Mutations in an antibody Fv against a bacterial SCP2 domain

A threonine in a loop of the target, a bacterial SCP2 sterol-binding domain-containing protein, meets all three heavy-chain CDR loops of the starting antibody Fv. The site continues across neighboring strands to a helix that faces the light chain.

Target sequence: MTMEEIRADMAEKAAGIDPLGKTLAFYLDDEILLIDGTGDANVVSVATGQAIEPECSVTMSLDTFGQLGRKEIKPFMAVASGKIKVKGDLSIAAKLKKLT

Starting Fv: VH: QVQLVQSGAEVKKPGASVKVSCKASGYTFTYYGIHWVRQAPGQGLEWMGYIVPSRGTTKYNEKFKGKATMTSDTSASTAYMELSSLRSDDTAVYYCARETYRNNDDFDYWGQGTTVTVSS VL: DIVMTQSPSTLSASVGDRVTITCKASQSVFTYLAWYQQKPGKAPKLLISDASKLQSGVPSRFSGSGSGTEFTLTISSLQPDDFATYFCQQNYLKPLTFGQGTKLEIK

Folding the sequences together gives this model.
Amino acid sequence: MTMEEIRADMAEKAAGIDPLGKTLAFYLDDEILLIDGTGDANVVSVATGQAIEPECSVTMSLDTFGQLGRKEIKPFMAVASGKIKVKGDLSIAAKLKKLT
Amino acid sequence: QVQLVQSGAEVKKPGASVKVSCKASGYTFTYYGIHWVRQAPGQGLEWMGYIVPSRGTTKYNEKFKGKATMTSDTSASTAYMELSSLRSDDTAVYYCARETYRNNDDFDYWGQGTTVTVSS
Amino acid sequence: DIVMTQSPSTLSASVGDRVTITCKASQSVFTYLAWYQQKPGKAPKLLISDASKLQSGVPSRFSGSGSGTEFTLTISSLQPDDFATYFCQQNYLKPLTFGQGTKLEIK
């Protein structure tokens, strides 16, 4: 699954929820998936640069991200095993469930 | 003061190659992708692809695979696009463009364009 | 490929007019839609991103709206500087694609 496929899938899911009000980044190995929820809609992009300062971030491997999407691992188990790290403003945590 | 400055106009014969340069200044070159867009005479805009300077990775519009080769030189803050096996229908203005801060694949800064004319 | 179709192809208007340009996508692009202005011999200039987000330095008489498959660019009171060709561009899926353009001419 390519980053563009991941971006397009996330863009569809993010369009189905209210704007986050914040910026959120998924750090997936060396790739960055950015969700800008500060406007009228959630805008999803793949960051190609390095100057990203998100208000909330979620870090995991691409493999873990794929396992979550295929429901091969439960989010609780991934957090408990340290495969997922969440940092920053956690006020958007409830909306994160709808994106995974 | 972000600026993209392209190389000058080129006149080529069919079968030749041309390499267009796009020198960036006023920002950190490796932080943004560089896209290439062409505009044939009297026609609209056509996306050709991009390069990510920090990684050297490229994505091409399928229409231009085998025609265009995109490279960059990070030490010179310069992106390049080479067009091979030129034909008369390759006659166009070629633009480089920087993607926006969020990598939304829209373009906040453009080069001035390079006219490539292919005639026999 | 996502086809972007603009209407009208040419629009004649007078200074002070309110003008509207429409862009239709062959499938939903959600709000992943930009508008550009291009004057003869010049590179395009980004006016609006994300369907409705006005770029810095762009006059407030420009506005964008729409989502899904239909989008509009509106100029509320046309100024002499606004006579140009306008392009929409989707950035939901690659290849990125542009509308064919709308030429806004002085009447």
């Amino acid at each position: 699954m390519t980053m563009e496929e991941i971006r397009a899938d996330m863009a569809e899911k993010a369009a189905g929820i209210d704007p986050l009000g914040k910026t959120l980044a998924f750090y997936l190995d060396d790739e960055i998936l950015l969700i800008d929820g500060t406007g009228d809609a959630n805008v999803v992009s793949v960051a190609t640069g390095q100057a990203i300062e998100p208000e909330c971030s979620v870090t995991m491997s691409l493999d873990t991200f794929g396992q979550l999407g295929r429901k091969e691992i439960k989010p609780f188990m991934a957090v408990a095993s340290g495969k997922i790290k969440v940092k920053g403003d956690l006020s958007i945590a409830a909306k994160l469930k709808k994106l995974t | 003061q972000v600026q993209l400055v392209q190389s000058g106009a080129e006149v080529k014969k069919p079968g030749a190659s041309v390499k267009v340069s796009c020198k960036a200044s006023g920002y950190t070159f490796t932080y943004y992708g560089i896209h290439w867009v062409r505009q044939a005479p009297g026609q609209g805009l056509e996306w050709m692809g991009y390069i990510v300077p920090s990684r050297g990775t490229t994505k091409y519009n399928e229409k231009f695979k085998g025609k265009a080769t995109m490279t960059s030189d990070t030490s010179a803050s310069t992106a390049y696009m080479e067009l091979s096996s030129l034909r008369s229908d390759d006659t166009a203005v070629y633009y480089c463009a920087r993607e926006t801060y969020r990598n939304n694949d829209d373009f906040d800064y453009w080069g001035q364009g390079t006219t490539v004319t292919v005639s026999s | 490929d996502i086809v972007m179709t603009q209407s009208p192809s040419t629009l004649s208007a007078s200074v002070g007019d309110r003008v509207t340009i429409t862009c239709k996508a062959s499938q939903s692009v959600f709000t992943y839609l930009a508008w550009y202005q291009q004057k003869p011999g010049k590179a395009p200039k980004l006016l609006i991103s994300d369907a409705s987000k006005l770029q810095s330095g762009v006059p407030s008489r420009f506005s964008g709206s729409g989502s899904g498959t239909e989008f509009t660019l509106t100029i509320s009171s046309l100024q002499p500087d606004d006579f140009a060709t306008y392009f929409c561009q989707q950035n939901y899926l690659k290849p990125l694609t542009f509308g064919q353009g709308t030429k806004l001419e002085i009447k």

Binder residues carry H: (heavy) or L: (light), target residues have no prefix, and numbering is sequential along each chain. Each design is compared with the parent sequence, the best one up to that point. All structures and binding effects are computed, not measured.

1. H:G33 in CDR-H1 hydrogen-bonds through its backbone to T48. If H:G33→N is made, does predicted binding suffer? Result: Yes, it suffers, and the parent sequence stays. No reliable pose emerges; there may be too little room for a side chain beside T48.

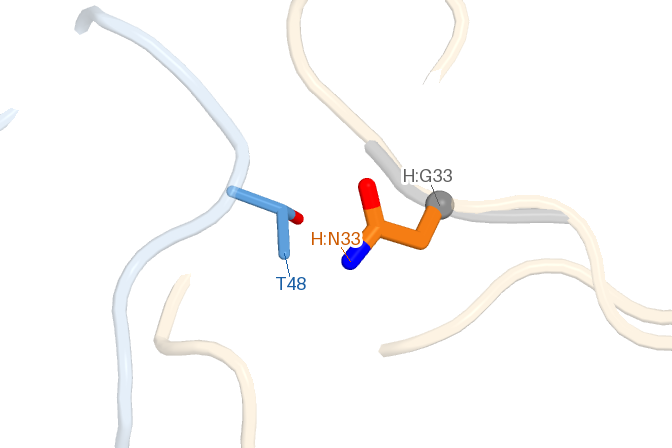
H:G33→N is overlaid on the parent pose near T48, with the old residue gray, the new one orange and the target blue. Only one of the repeated predictions is pictured each time, with dashes for its possible hydrogen bonds; the text follows the consensus of the predictions, so the two can differ.

2. H:N104 grazes V43 and S45, while L:Y92 rests against A8 and A11 and hydrogen-bonds through its backbone to R7. Do H:N104→D and L:Y92→I undermine what the parent sequence does well? Result: Yes, they undermine predicted binding. The complex is uncertain, and either the added charge or the lost ring could be responsible.

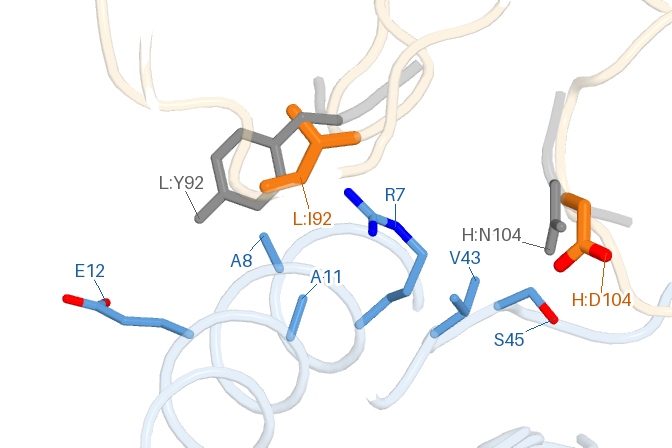
L:Y92→I and H:N104→D are overlaid on the parent pose near R7, A8, A11, V43 and S45.

3. H:Y31 lies against Q50 and A51 and shares a backbone hydrogen bond with G49. Which label fits H:Y31→R: beneficial, detrimental or neutral? Result: Detrimental, by prediction. The new contacts are unresolved, but flexible, charged arginine probably covers this loop less well than a flat ring.

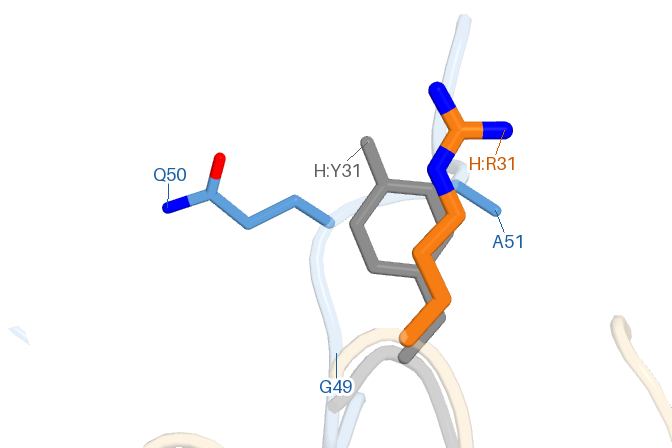
H:Y31→R is shown with G49, Q50 and A51.

4. L:Y92 in CDR-L3 meets the helix at R7, A8 and A11. Is L:Y92→E a good or bad idea for binding? Result: A bad idea; predicted binding drops, with no dependable pose. Neither glutamate nor the earlier isoleucine offers a broad ring, which may be what suits these small, nonpolar alanines.

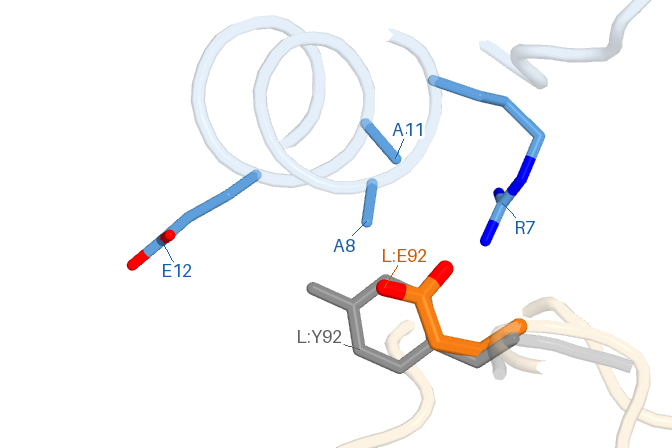
L:Y92→E is overlaid on the parent pose near R7, A8, A11 and E12.

5. L:K94 in CDR-L3 forms a salt bridge with E4. If L:K94→N is made, does binding suffer? Result: Yes, it is expected to. The variant cannot be placed reliably, but a short, neutral amide cannot form that salt bridge, which likely explains the loss.

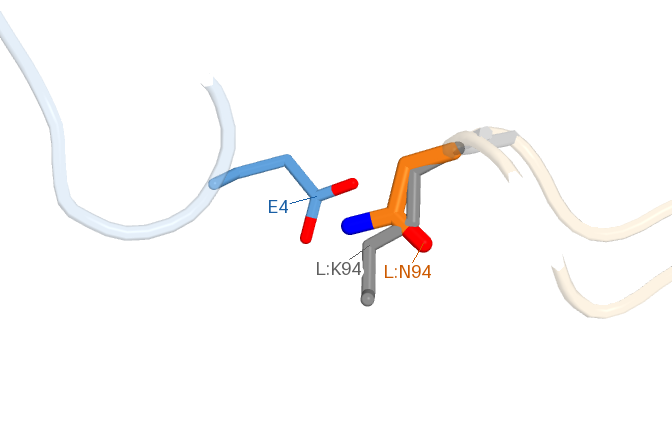
L:K94→N is overlaid on the parent pose near E4.

6. L:L93 only brushes R7 and A8. Does L:L93→W undermine the parent sequence? Result: Yes, modelled binding weakens. No clear pose results; tryptophan may crowd the helix or disturb its neighbors L:Y92 and L:K94.

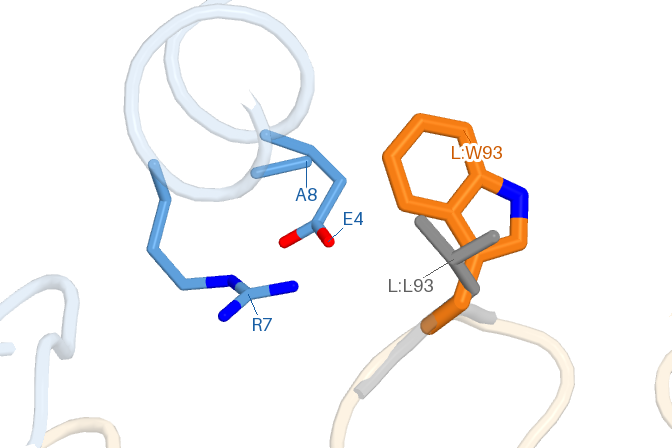
L:L93→W is overlaid on the parent pose near E4, R7 and A8.

7. L:Y32 in CDR-L1 sits against A11 and V43 and hydrogen-bonds to the V44 backbone. Is L:Y32→L beneficial, detrimental or neutral? Result: Detrimental in the prediction, with the pose unsettled. Leucine remains hydrophobic but lacks the ring and hydroxyl that apparently let tyrosine span helix and strand.

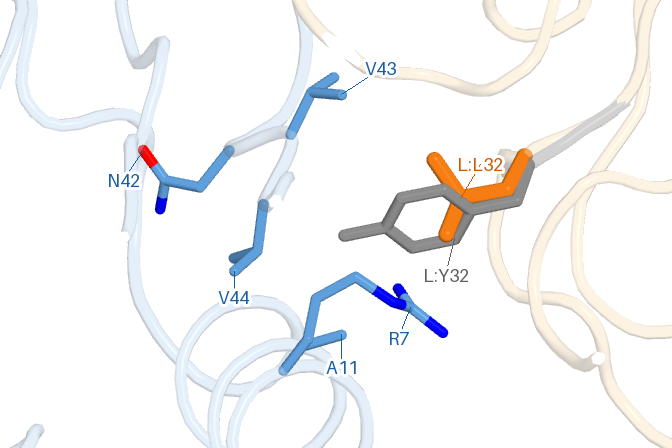
L:Y32→L is overlaid on the parent pose near A11, V43 and V44.

8. The H:G33 backbone bonds to T48, and H:R55 in CDR-H2 lightly contacts D30, E31 and T48. H:G33→N with H:R55→T: good idea or bad? Result: Bad; computed binding drops, and no trustworthy complex forms. Since H:G33→N is unfavorable alone, this says little about the threonine.

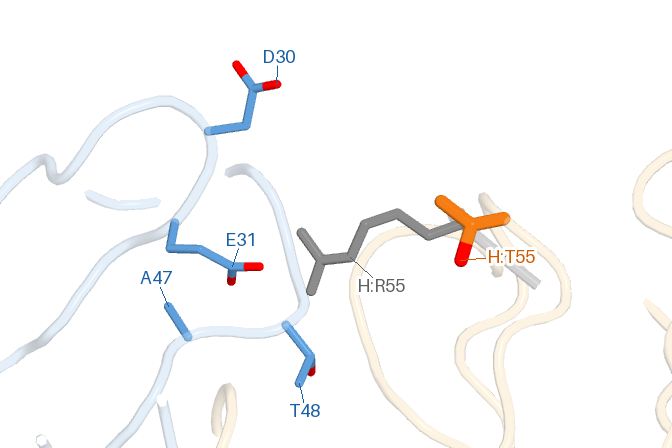
H:R55→T is overlaid on the parent pose near D30, E31 and T48.

9. L:Y32 contacts A11, V43 and V44, while L:S52 in CDR-L2 just reaches D40. If L:Y32→Q and L:S52→Y are made, does binding suffer? Result: Yes, predicted binding suffers, and the contacts are uncertain. Losing the L:Y32 ring is a plausible cause, as in design 7, though the bulkier L:Y52 may contribute.

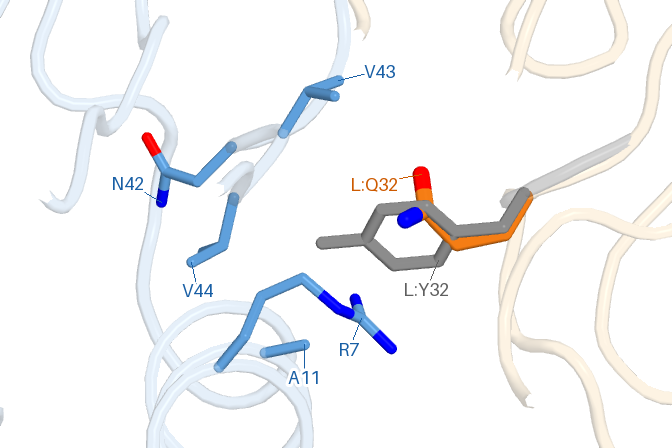
L:Y32→Q is overlaid on the parent pose near A11, V43 and V44.

10. In CDR-H3, H:E99 hydrogen-bonds to T48, while H:N103 lies along V46, A47 and T48 and bonds to the V46 backbone. Do H:E99→F and H:N103→D undermine the parent sequence? Result: Yes, they are predicted to, leaving no convincing pose. Phenylalanine may crowd T48, and aspartate lacks asparagine's side-chain hydrogen-bond donor, but the effects cannot be separated.

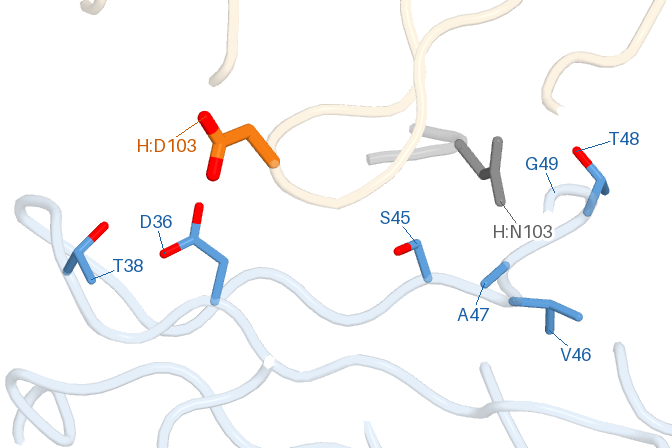
H:N103→D is overlaid on the parent pose near D36, V46, A47 and T48.

11. H:R102 lies across L34 and D36, forms a salt bridge with D36 and bonds through its backbone to S45. Which label fits H:R102→N: beneficial, detrimental or neutral? Result: Detrimental to modelled binding. Its placement is unclear, but asparagine lacks the charge and probably the reach to cover this strand.

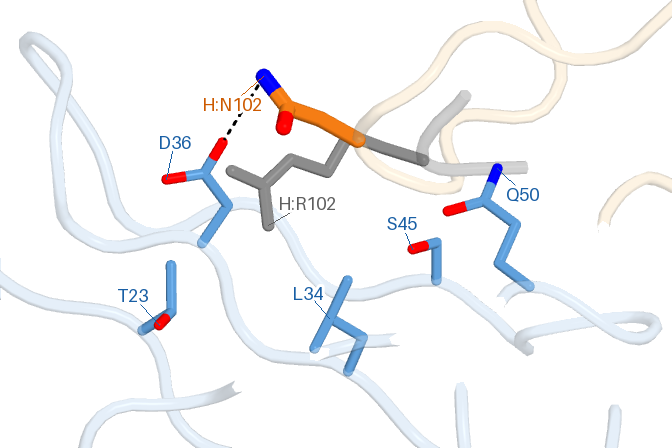
H:R102→N is shown with L34, D36 and S45.

12. H:R55 makes glancing contact with D30, E31 and T48. Is H:R55→N alone a good or bad idea? Result: A bad idea; predicted binding falls, without a reliable pose. A long, positive side chain may matter beside this acidic pair even when direct contact is slight.

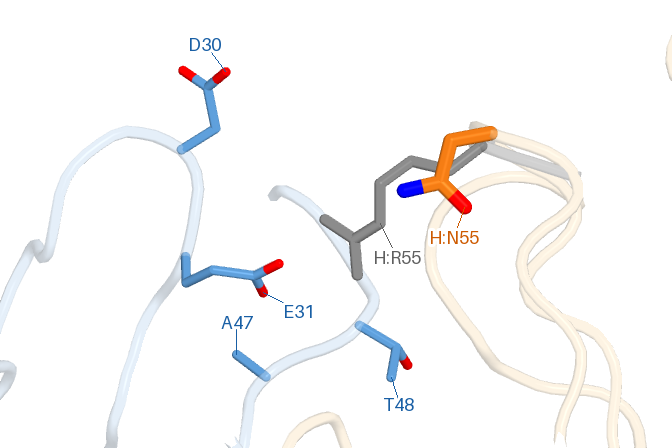
H:R55→N is overlaid on the parent pose near D30, E31 and T48.

13. L:S52 skims D40, and L:K94 pairs with E4. If L:S52→K and L:K94→N are made, does binding suffer? Result: Yes, according to the prediction. The pose is doubtful, and a lysine near D40 apparently fails to make up for removing the one beside E4.

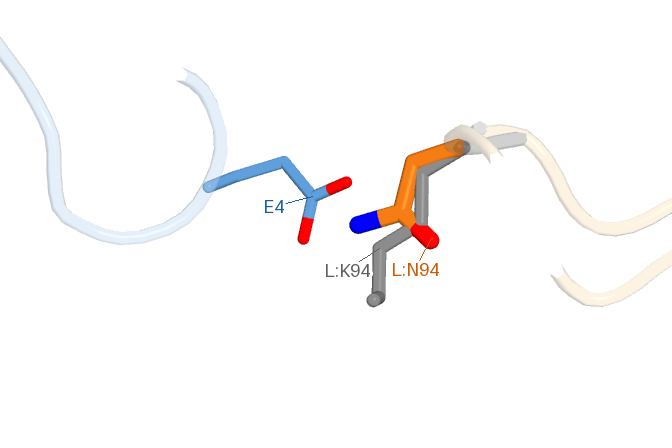
L:K94→N is overlaid on the parent pose beside E4.

14. H:E99 hydrogen-bonds to T48, and L:F30 in CDR-L1 rests on E12 and A15. Do H:E99→A and L:F30→Y undermine the parent sequence? Result: No, they build on it with a large predicted gain, and this design becomes the parent sequence. H:A99 makes no lasting target contact, and L:Y30 touches the same helix residues as before. Elsewhere, the H:Y31 backbone gains a hydrogen bond to T48, and H:Y101 gains backbone-to-backbone bonds with T48 and G49. H:Y31 loses its contact with A51, and H:R102 its packing and salt bridge with D36. Removing glutamate may let the heavy-chain backbone settle against the target loop, but neither mutation can be credited alone.

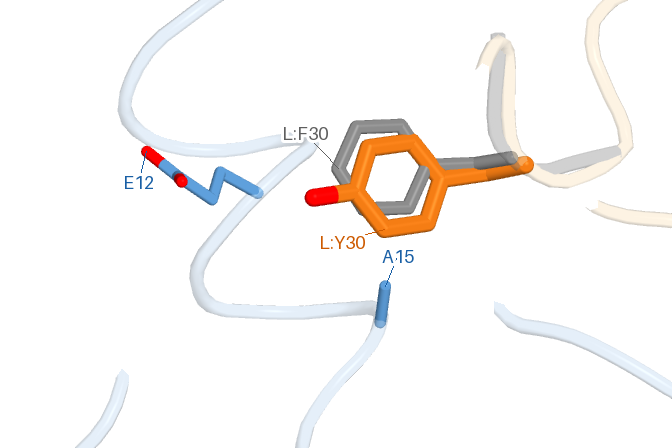
L:F30→Y is shown with E12 and A15.

15. H:V52 in CDR-H2 presses against T48. Is H:V52→L beneficial, detrimental or neutral? Result: Detrimental, as computed, so valine stays. Leucine still touches T48, but H:R102 loses a hydrogen bond to the I52 backbone and H:D105 a salt bridge with R7. The extra bulk may shift how the Fv sits.

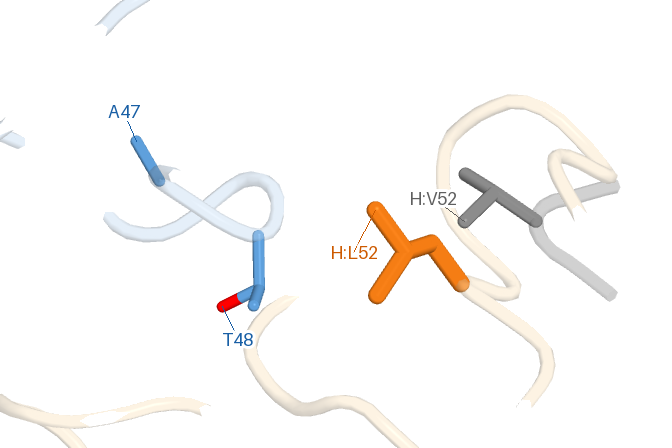
H:V52→L is shown with A47 and T48.

16. H:D106 in CDR-H3 has no persistent contact with the target. H:D106→I: good idea or bad? Result: Good; predicted affinity rises, and this design becomes the parent sequence. Isoleucine makes no stable contact either, but H:Y31 gains a backbone bond with G49 and H:R55 a bond to the D30 backbone. The effect is probably indirect, perhaps through the shape of CDR-H3 or less negative charge facing an acidic target.

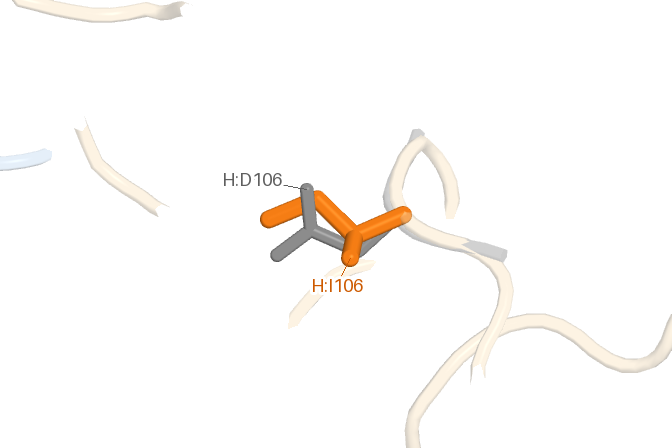
H:D106→I is shown with no target residue close enough to draw.

17. H:D105 sits near E4, which is also negatively charged. If H:D105→Q is made, does binding suffer? Result: Yes, predicted binding suffers, so aspartate stays. Glutamine grazes R7, H:R55 gains contact with D30, and L:K94 is no longer near the like-charged R7. These changes do not explain the loss.

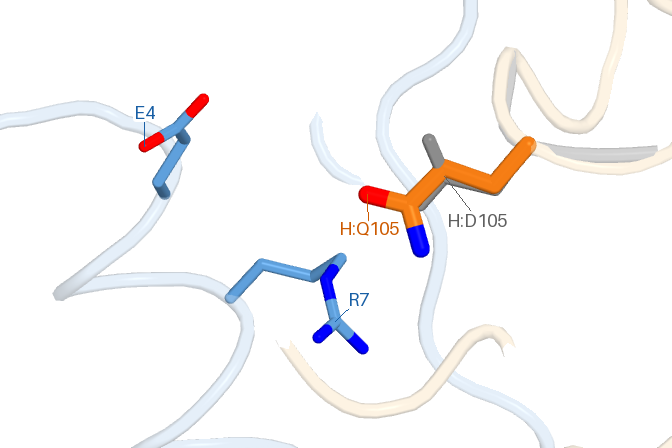
H:D105→Q is shown with E4 and R7.

18. H:R55 now bonds to the D30 backbone and lies against E31, forming a salt bridge with it. Does H:R55→K undermine the parent sequence? Result: No, it keeps pace in the prediction, though it is not carried forward. Lysine retains the hydrogen bond and salt bridge while leaning on D30 instead. Alongside design 12, this suggests that length and positive charge are what count here.

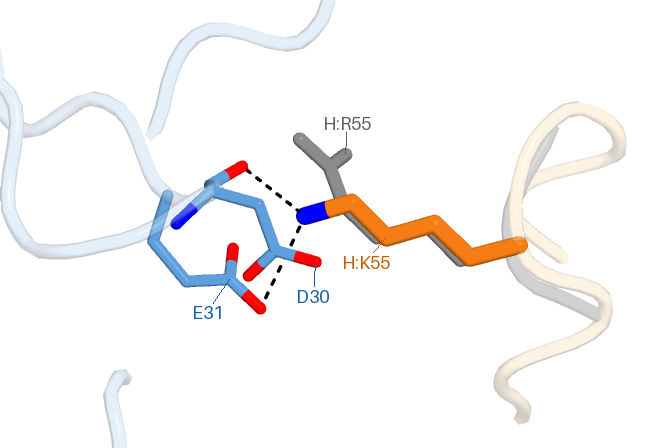
H:R55→K is shown with D30 and E31.

The best overall is design 16, which carries H:E99→A, H:D106→I and L:F30→Y. It is predicted to bind far better than the start, and its interface is modelled with confidence.

Final Fv: VH: QVQLVQSGAEVKKPGASVKVSCKASGYTFTYYGIHWVRQAPGQGLEWMGYIVPSRGTTKYNEKFKGKATMTSDTSASTAYMELSSLRSDDTAVYYCARATYRNNDIFDYWGQGTTVTVSS VL: DIVMTQSPSTLSASVGDRVTITCKASQSVYTYLAWYQQKPGKAPKLLISDASKLQSGVPSRFSGSGSGTEFTLTISSLQPDDFATYFCQQNYLKPLTFGQGTKLEIK

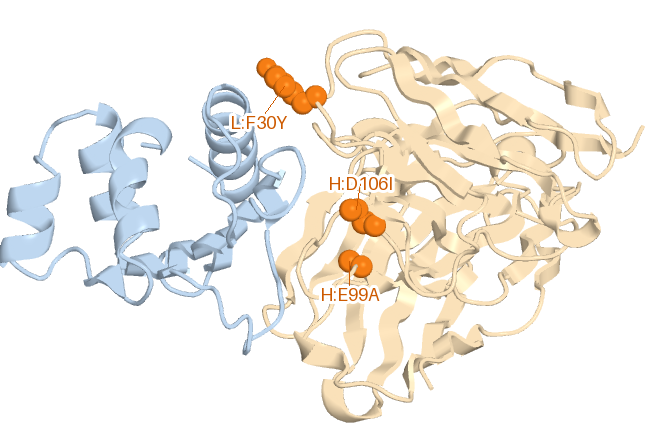
The final complex is shown with the target pale blue, the binder pale orange and side chains that differ from the start as orange spheres.

At the target loop around T48 and G49, the predictions favor close backbone hydrogen bonding, with the rings of H:Y31 and H:Y101 covering neighboring residues. They favor small residues nearby: H:G33, H:V52 and H:A99, the last tested only together with L:Y30. Along the strands, the preferred design has a long H:R102 reaching L34 and the H:N104 backbone paired with V46. Arginine or lysine at H:55 suits the acidic D30 and E31.

On the light chain, the predictions favor tyrosine at L:32 to span A11 and V43 and bond to V44, tyrosine at L:92 beside the helix, and lysine at L:94 opposite E4. Away from direct contact, they prefer isoleucine to aspartate at H:106. They weigh against adding bulk near T48 or at L:93, removing the contacting rings, swapping the basic residues for short neutral ones, and replacing H:D105 with glutamine merely because it lies near another acid.